User: The target is TonB from Catenovulum agarivorans.

Target sequence: MKIFVLLLTSTLSFASLTANAKVYLASELTADVQPIVRVAPRYPAKAARNGVIGHVALKFVINEYGAVTNVEVTESMPEGVFDREAIKAVSKWKYKPAIIDGAPVKVMQETRLDFSLGK

Starting antibody Fv, numbered sequentially along each chain (H: heavy, L: light): VH: QVQLVQSGAEVKKPGSSVKVSCRASGGTFSNFVISWVRQAPGQGLEWMGGILLTFGTAHYAQKFQGRVTITADASTSTAYMELSSLRSEDTAVYYCARDGGGPYFSPAFYLNDFYYWGQGTLVTVSS VL: AIRMTQSPSSVSASVGDRVTITCRASQSIDDDLAWYQQKPGKAPKLLIYSASTLQSGVPSRFSGSGSGTDFTLTISSLQPEDFATYYCQQNWDLPYTFGPGTKVDIK

Here is the predicted structure of the unmutated complex.
Amino acid sequence: MKIFVLLLTSTLSFASLTANAKVYLASELTADVQPIVRVAPRYPAKAARNGVIGHVALKFVINEYGAVTNVEVTESMPEGVFDREAIKAVSKWKYKPAIIDGAPVKVMQETRLDFSLGK
Amino acid sequence: QVQLVQSGAEVKKPGSSVKVSCRASGGTFSNFVISWVRQAPGQGLEWMGGILLTFGTAHYAQKFQGRVTITADASTSTAYMELSSLRSEDTAVYYCARDGGGPYFSPAFYLNDFYYWGQGTLVTVSS
Amino acid sequence: AIRMTQSPSSVSASVGDRVTITCRASQSIDDDLAWYQQKPGKAPKLLIYSASTLQSGVPSRFSGSGSGTDFTLTISSLQPEDFATYYCQQNWDLPYTFGPGTKVDIK
């Protein structure tokens, strides 16, 4: 996603203030975030063939438009096996914008995706 | 073995509404998306929207925003698609569809590869 | 919305022929492409997902390849039951869109 640091208003030099907008923690919200789109990661074909299971923990930001940004893996096991598919899936997630005091805000989220081959 | 069974064919006049049902059986109802795809006679497939069953949140193709409403009733394992302000170009077969459920993922999520399809519901709009 | 095109729009082929269908996306969709087979009066049937992964129960004569914008469905040796219309579909971004279809007819 293109992050617009809009210096189009270089005469306005105010564009950089939007880059400093507070990112709220989920605990600071009065209501749970509401997912709209929450696609599953693909299971990597080699991992599936070889019976490899594991997990990926991620953090990300839900922006003021409800889109996911700043996806970062915080832990994975086995390292590097599921990361790409986990990041790809989470990057497609969409939420209703979180509202504080009548205005949409950024919210930090964490998730853990478990990969298994049985029920 | 998931089965999706849709309501029967309907004939509608322009300006009216239609509500098509899609009953799921043979699996868990939650943790999936039920999508609606239509096909006009002799034409291709068109995705209209879907509903994320766990949260009851619907999402729509912008073309149908304002005219389509997708809902679900977990107690009957049934999803619904209502299309309002019908026109002759809304004549189509309307399908509900769902992913196959792949390997287990936690927390539970859905895939948008439509493995299970309803039998289709012909909606004819004519004056 | 991401536009999907297919080529050819139709093909006449004999049993045993190799048939190749292409699908192009208007922007990169990575490997988030599925292929469906549809026979008249029937719902579509999923053949391939993730561009190249064959759905369980689908004959091995079907294969898919490609990533980014250009994708191919191949039927290595056409069988009588393969006469149908084939659709590609992207699930990279909303709204999820289908190609216009490729009709495969018996010669």
């Amino acid at each position: 996603m293109k992050i617009f640091v809009l210096l189009l208003t270089s005469t306005l030099s105010f564009a950089s203030l939007t880059a400093n907008a507070k990112v709220y923690l989920a605990s600071e919200l009065t209501a749970d975030v509401q997912p709209i789109v929450r696609v599953a990661p693909r299971y990597p074909a080699k991992a599936a063939r070889n019976g490899v299971i594991g997990h990926v923990a991620l953090k990300f930001v839900i922006n003021e438009y409800g889109a996911v940004t700043n996806v970062e893996v915080t832990e994975s096991m086995p390292e590097g096996v599921f990361d790409r598919e986990a990041i790809k899936a989470v990057s497609k997630w969409k939420y209703k914008p979180a509202i504080i005091d009548g205005a949409p805000v950024k919210v930090m989220q964490e998730t853990r995706l478990d990969f298994s081959l049985g029920k | 073995q998931v089965q999706l069974v849709q309501s029967g064919a309907e004939v509608k006049k322009p300006g009216s509404s239609v509500k098509v049902s899609c009953r799921a059986s043979g699996g868990t109802f939650s943790n999936f998306v039920i999508s609606w795809v239509r096909q006009a006679p002799g034409q291709g497939l068109e995705w209209m929207g879907g509903i994320l069953l766990t949260f009851g949140t619907a999402h729509y193709a912008q073309k149908f925003q304002g005219r389509v409403t997708i809902t679900a009733d977990a107690s009957t394992s049934t999803a619904y698609m209502e299309l309002s302000s019908l026109r002759s170009e809304d004549t189509a077969v309307y399908y509900c569809a769902r992913d196959g459920g792949g390997p287990y993922f936690s927390p539970a999520f859905y895939l948008n590869d439509f493995y299970y399809w309803g039998q289709g519901t012909l909606v004819t709009v004519s004056s | 919305a991401i536009r999907m095109t297919q080529s050819p729009s139709s093909v006449s082929a004999s049993v045993g022929d190799r048939v190749t269908i292409t699908c192009r996306a208007s922007q990169s969709i990575d490997d988030d492409l599925a292929w469906y087979q549809q026979k008249p009066g029937k719902a579509p049937k999923l053949l391939i997902y993730s561009a190249s992964t064959l759905q369980s129960g689908v004959p091995s004569r079907f294969s898919g390849s490609g990533s980014g914008t250009d994708f191919t469905l191949t039927i290595s040796s056409l069988q009588p039951e393969d006469f149908a219309t084939y659709y590609c579909q992207q699930n990279w971004d909303l709204p999820y869109t289908f190609g216009p279809g490729t009709k495969v007819d018996i010669k």

Advisor: All structures and binding effects here are computed rather than measured, and may be mistaken.

User: The first trial is H:Y110N. In CDR-H3, H:Tyr110 rests against target Arg38 and hydrogen-bonds to the backbone of Arg38 and Ala40. Categorise it: affinity-enhancing, affinity-reducing, or affinity-neutral.

Advisor: Predicted affinity-neutral, so the starting design stays. The asparagine has no lasting target contact, and H:Tyr104 loses its backbone hydrogen bond with target Ser116. The contacts don't explain why these losses cost so little.

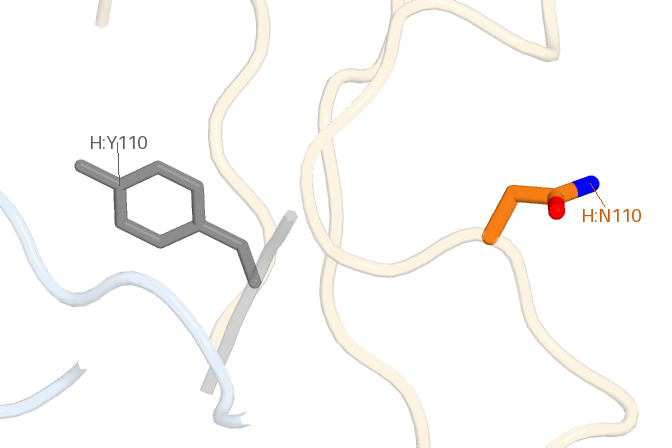
H:Y110N, with the old side chain gray and the new one orange; target residues, blue in the close-ups, are too distant to appear here. Only one of the repeated predictions is pictured each time, with dashes for its possible hydrogen bonds; only those that persist from model to model count as bonds in the text.

User: Give me a call on H:A108Q+H:F109Y: keep, cut, or indifferent? H:Ala108 has no stable contact, while H:Phe109 lies against target Arg38, Ala40, Trp93 and Leu113.

Advisor: Keep; predicted binding improves, and this becomes the best design so far. H:Tyr109 retains that packing and adds a hydrogen bond to Arg38, which H:Gln108 grazes. Tyrosine plausibly suits a hydrophobic patch with a polar edge, but neither substitution can be credited alone.

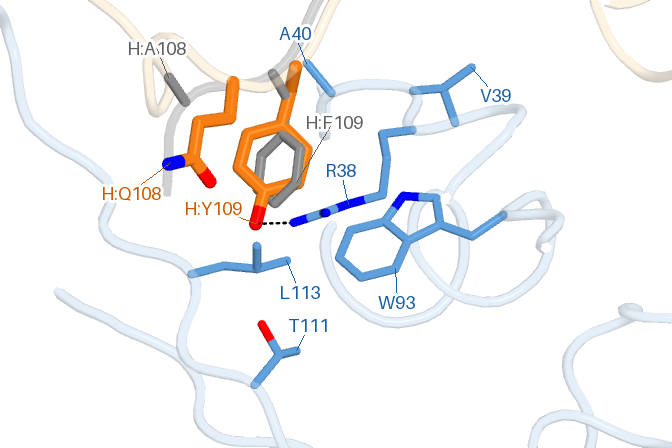
H:A108Q+H:F109Y with target Arg38, Ala40, Trp93 and Leu113.

User: Could you check whether H:Y110M+L:N91D gives the target a stronger partner than the best design so far? H:Tyr110 now lies along target Val37, Arg38 and Val39, bonding backbone to backbone with Arg38 and Ala40. L:Asn91, in CDR-L3, just brushes Arg42 and Lys92.

Advisor: No, a much weaker one is predicted. H:Met110 keeps only the backbone bond with Arg38, and H:Tyr109 loses its hydrogen bond to that arginine. L:Asp91 gains a salt bridge with Arg42 and a backbone hydrogen bond to Lys92. Either substitution could be responsible.

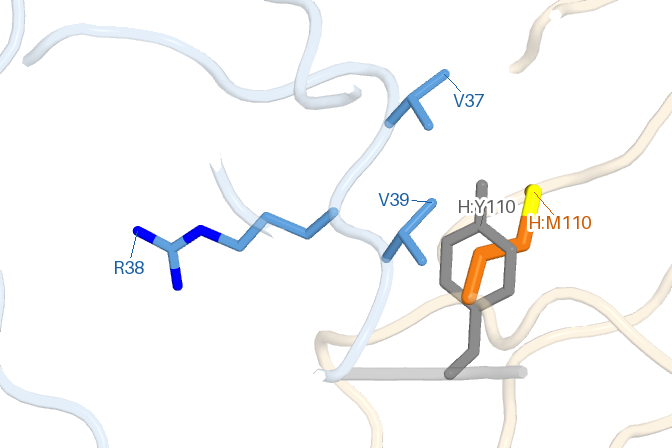
H:Y110M beside target Val37, Arg38 and Val39.

User: How would you categorise L:N91D alone, replacing that same lightly touching asparagine?

Advisor: Strongly affinity-reducing in the prediction, so it could account for the previous loss by itself. The aspartate still forms a salt bridge with target Arg42, and the contacts don't explain the drop. Perhaps shedding water from the new charge costs more than the bridge repays.

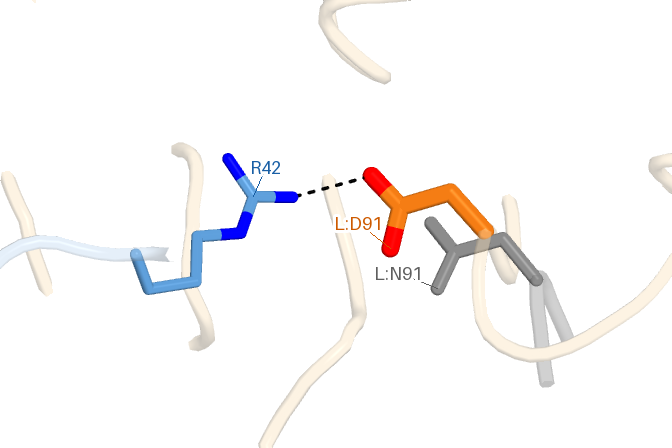
L:N91D next to target Arg42.

User: Keep, cut, or indifferent on H:Y109W? The tyrosine hydrogen-bonds to target Arg38 and nestles against Ala40, Trp93 and Leu113.

Advisor: Cut; computed binding worsens sharply. The tryptophan finds no steady contact, although L:Asp32 and L:Asn91 make new polar contacts with Arg42. The double ring is probably too bulky for this patch.

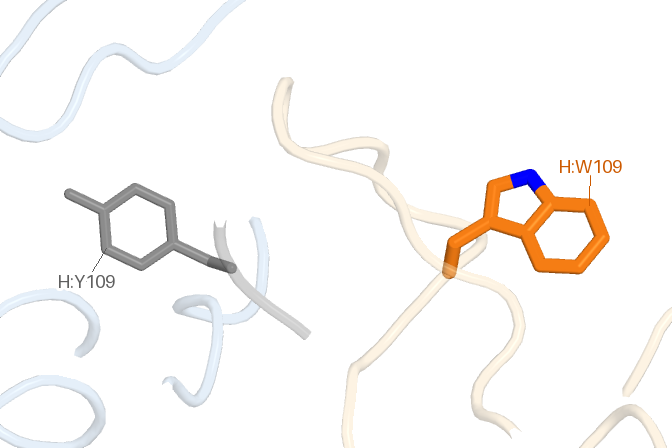
H:Y109W, with the previous binder overlaid on the new pose and no target residue near enough to draw.

User: Does H:L111Y make a stronger partner? This CDR-H3 leucine sits against target Ala40 and Arg42.

Advisor: Yes, a stronger one is predicted, and it becomes the best design so far. H:Tyr111 keeps both contacts and adds a hydrogen bond to the backbone of Pro41. Elsewhere, H:His59 bonds to the backbone of target Ile36, and H:Tyr104 settles against Pro41 and Leu113. A side chain that can both pack and hydrogen-bond seems to suit this target loop.

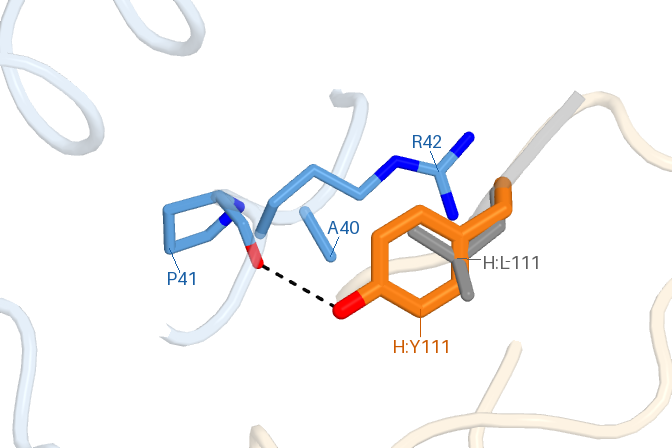
H:L111Y with target Ala40, Pro41 and Arg42.

User: Categorise H:Y109M, which replaces the tyrosine that bonds to target Arg38 and fills the patch by Trp93.

Advisor: Affinity-neutral by prediction, so the tyrosine stays. Methionine loses the hydrogen bond but still touches Arg38, Ala40, Trp93 and Leu113. That suggests filling the patch matters more than having a ring or a hydroxyl.

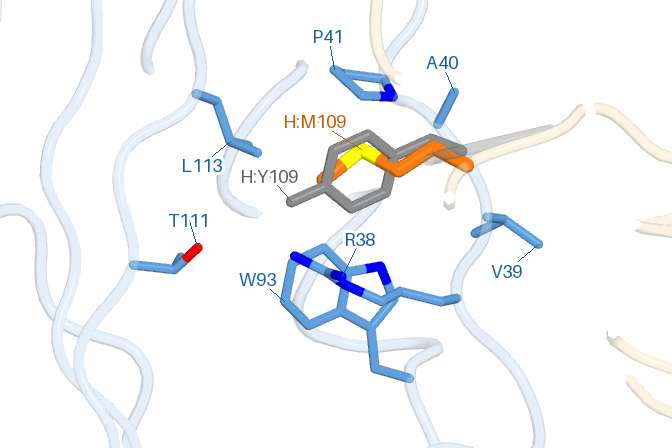
H:Y109M among target Arg38, Ala40, Trp93 and Leu113.

User: What's your call on H:Y110I+L:D31N? H:Tyr110 contacts target Arg38 and Val39 and bonds to the backbone of Arg38 and Ala40. L:Asp31, in CDR-L1, forms a salt bridge with Lys88 on the target's helix.

Advisor: Cut; modelled binding falls steeply. H:Ile110 keeps backbone bonds with Arg38 and Ala40 but loses the packing, and L:Asn31 offers Lys88 only a hydrogen bond. H:His59 also loses its bond to Ile36. Lost packing and lost charge are both plausible causes, and this trial can't separate them.

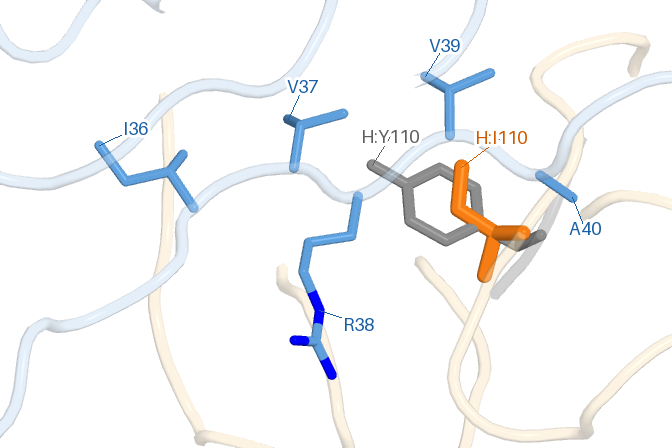
H:Y110I along target Arg38, Val39 and Ala40.

User: Would H:Y111W give the target a stronger partner? H:Tyr111 leans on target Ala40 and Arg42 and bonds to the Pro41 backbone.

Advisor: No, a weaker one is expected. Tryptophan keeps those contacts and even adds a bond to the Ala40 backbone, but H:Tyr104 comes away from target Phe115. The larger ring may disturb the rest of CDR-H3.

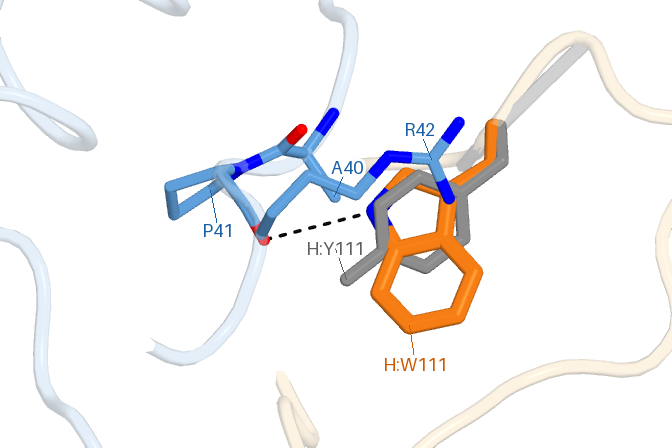
H:Y111W with target Ala40, Pro41 and Arg42.

User: Which category fits H:Y110L+L:Y96L? H:Tyr110 runs along target Arg38 to Ala40, and L:Tyr96, in CDR-L3, skims Val37 and Val39.

Advisor: Predicted to be strongly affinity-reducing. The complex has no reliable modelled arrangement, so new contacts can't be read from it. Removing both rings may leave this stretch of target poorly supported, but the blame can't be divided.

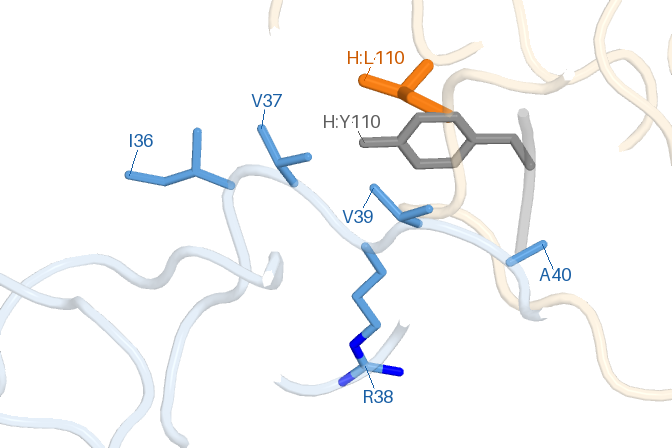
H:Y110L near target Ile36 through Ala40.

User: Give me a call on H:Y110F, which removes only the hydroxyl from that tyrosine beside target Arg38 and Val39.

Advisor: Cut; predicted binding is far worse. Phenylalanine touches Val37 and Arg38 and bonds backbone to backbone with Arg38 and Ala40, but no longer rests on Val39. H:His59 loses its bond to Ile36, and H:Tyr104 leaves Phe115. A polar group may matter here, which would fit the tolerance for asparagine, though that was in the starting design.

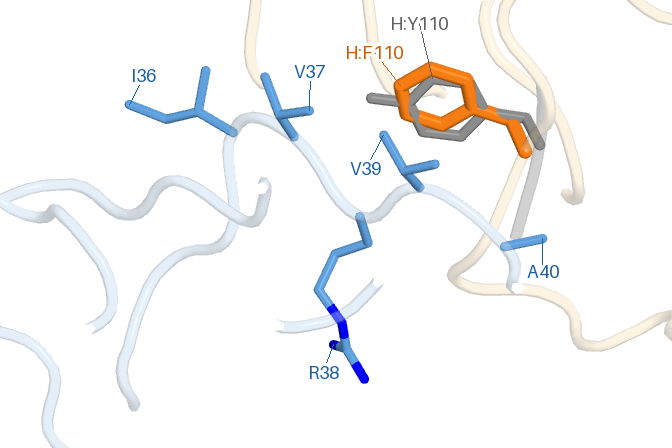
H:Y110F beside target Val37, Arg38 and Ala40.

User: Could you check whether L:D30N gives a stronger partner? This CDR-L1 aspartate forms salt bridges with target Arg84 and Lys88.

Advisor: No, a weaker one in the model. The asparagine makes no lasting contact, and both L:Asp32 and L:Trp92 let go of Lys88, although L:Tyr49 now touches Arg42. The two side chains are similar in size, so negative charge is probably what holds this position against the basic helix.

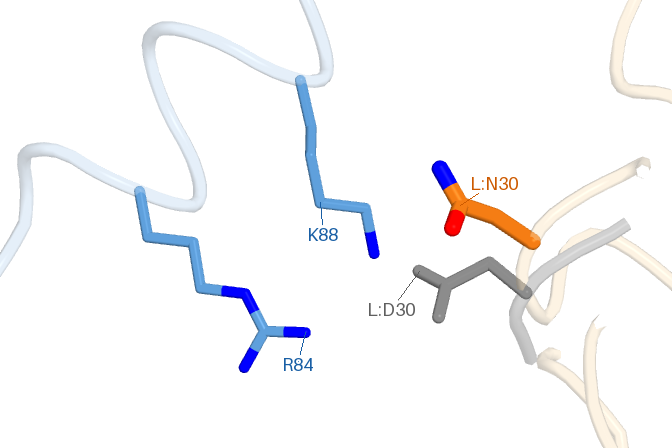
L:D30N with target Arg84 and Lys88.

User: Categorise H:L52F. The leucine, in CDR-H2, rests on target Pro35.

Advisor: Strongly affinity-reducing, as computed. Phenylalanine only grazes Ile36, and H:Thr57 moves its hydrogen bond from the Pro35 backbone to that of Ile36. H:Tyr109 and H:Tyr110 each lose a hydrogen bond to Arg38. The ring likely crowds the target loop out of position.

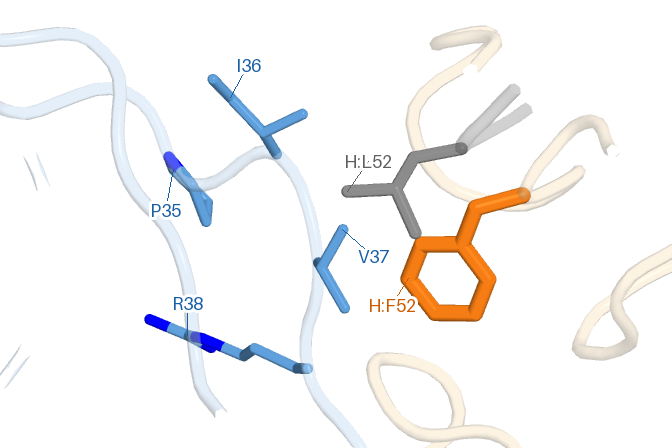
H:L52F near target Pro35, Ile36, Val37 and Arg38.

User: Keep, cut, or indifferent on H:Y111H+L:N91R? H:Tyr111 contacts target Ala40, Pro41 and Arg42, while L:Asn91 lightly touches Arg42 and Lys92.

Advisor: Cut; expected binding drops sharply. Neither new residue holds a target contact, and the binder shifts, with H:Phe105 replacing H:Tyr104 against Pro41. An arginine near Arg42 and Lys92 could be repelled, and histidine may be too short, but neither effect is isolated.

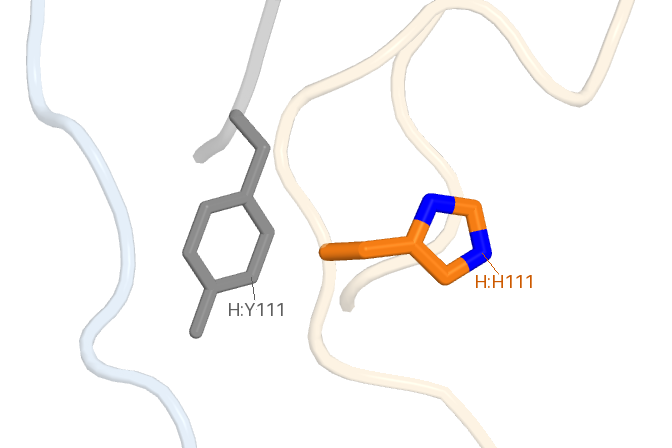
H:Y111H, with the previous binder overlaid on the new pose and no target residue within drawing range.

User: Does H:T57V+H:F105L make a stronger partner? H:Thr57, in CDR-H2, bonds to the backbone of target Pro35 and touches Pro35 and Ile36. H:Phe105 lies against Gly118.

Advisor: No, the prediction is a weaker one. H:Val57 touches Gln34 and Ile36 but has no hydroxyl to bond with, and H:Leu105 has no stable contact. H:His59 also loses its bond to Ile36 and its contact with Val37. The missing hydroxyl may loosen CDR-H2, though either substitution could contribute.

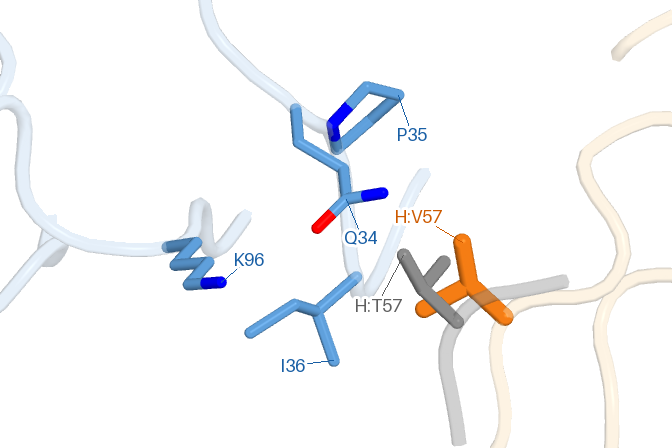
H:T57V with target Gln34, Pro35 and Ile36.

User: How would you categorise H:Y109E+H:Y110L? Between them, these tyrosines cover target Arg38, Val39, Ala40, Trp93 and Leu113.

Advisor: Predicted to be heavily affinity-reducing. Neither replacement keeps a steady contact, and the binder moves, pulling H:Pro103 off target Tyr43 and H:Tyr104 off Pro41 and Leu113. Glutamate probably suits the hydrophobic patch poorly despite nearby Arg38, but its effect is mixed with the leucine's.

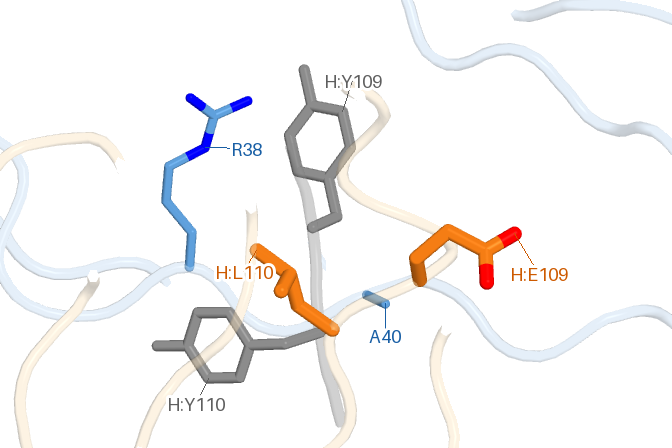
H:Y109E+H:Y110L, with the previous binder overlaid on the new pose, near target Arg38 and Ala40.

User: And your call on H:Y109R, again replacing the tyrosine against target Arg38, Ala40, Trp93 and Leu113?

Advisor: Cut; predicted binding worsens. Arginine makes no lasting contact, and H:Pro103 and H:Tyr104 lose the same packing as in the previous trial, while CDR-H2 gains contacts with Gln34, Val37 and Arg38. A positive charge likely fits badly on a hydrophobic patch beside another arginine.

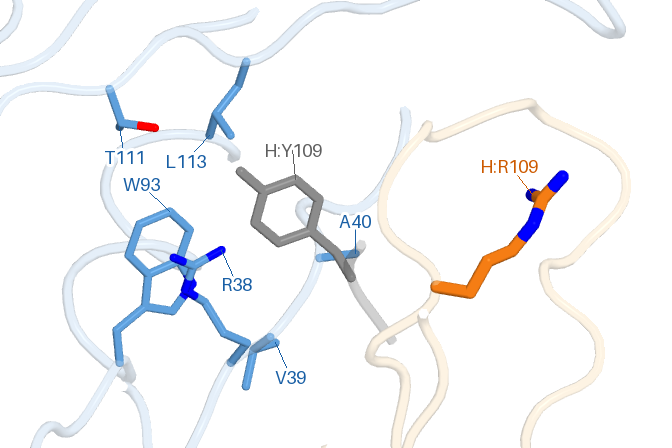
H:Y109R near target Arg38, Ala40, Trp93 and Leu113.

User: Which design comes out best overall?

Advisor: The one carrying H:A108Q+H:F109Y+H:L111Y. It is predicted to bind far better than the start, with a confidently modelled interface.

Final sequence: VH: QVQLVQSGAEVKKPGSSVKVSCRASGGTFSNFVISWVRQAPGQGLEWMGGILLTFGTAHYAQKFQGRVTITADASTSTAYMELSSLRSEDTAVYYCARDGGGPYFSPQYYYNDFYYWGQGTLVTVSS VL: AIRMTQSPSSVSASVGDRVTITCRASQSIDDDLAWYQQKPGKAPKLLIYSASTLQSGVPSRFSGSGSGTDFTLTISSLQPEDFATYYCQQNWDLPYTFGPGTKVDIK

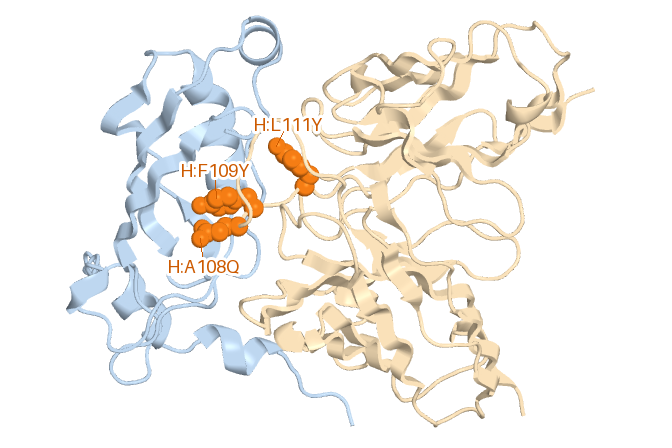
The final complex, with the target pale blue, the binder pale orange and side chains that differ from the start as orange spheres.

User: What does this target want from a binder?

Advisor: The predictions favor a CDR-H3 laid along the target loop from Arg38 to Arg42. Position H:109 wants an uncharged side chain that fills the patch by Trp93 and Leu113, such as tyrosine or methionine. Tyrosine does best at H:111, where it packs and bonds to the target backbone. At H:110, tyrosine is the safest choice, and every hydrophobic replacement fares badly, although only phenylalanine is tested alone. H:Gln108 hydrogen-bonds to Arg38 in the final model, but its own contribution is unknown.

On one flank, the predictions favor H:Leu52 against target Pro35, with H:Thr57 and H:His59 bonding to the nearby backbone. On the other, acidic L:Asp30, L:Asp31 and L:Asp32 meet target Arg84, Lys88 and Lys92, with the clearest evidence for L:Asp30.

They argue against extra bulk at H:52, tryptophan at H:109 or H:111, and charge at H:109 or L:91, even where a new salt bridge forms.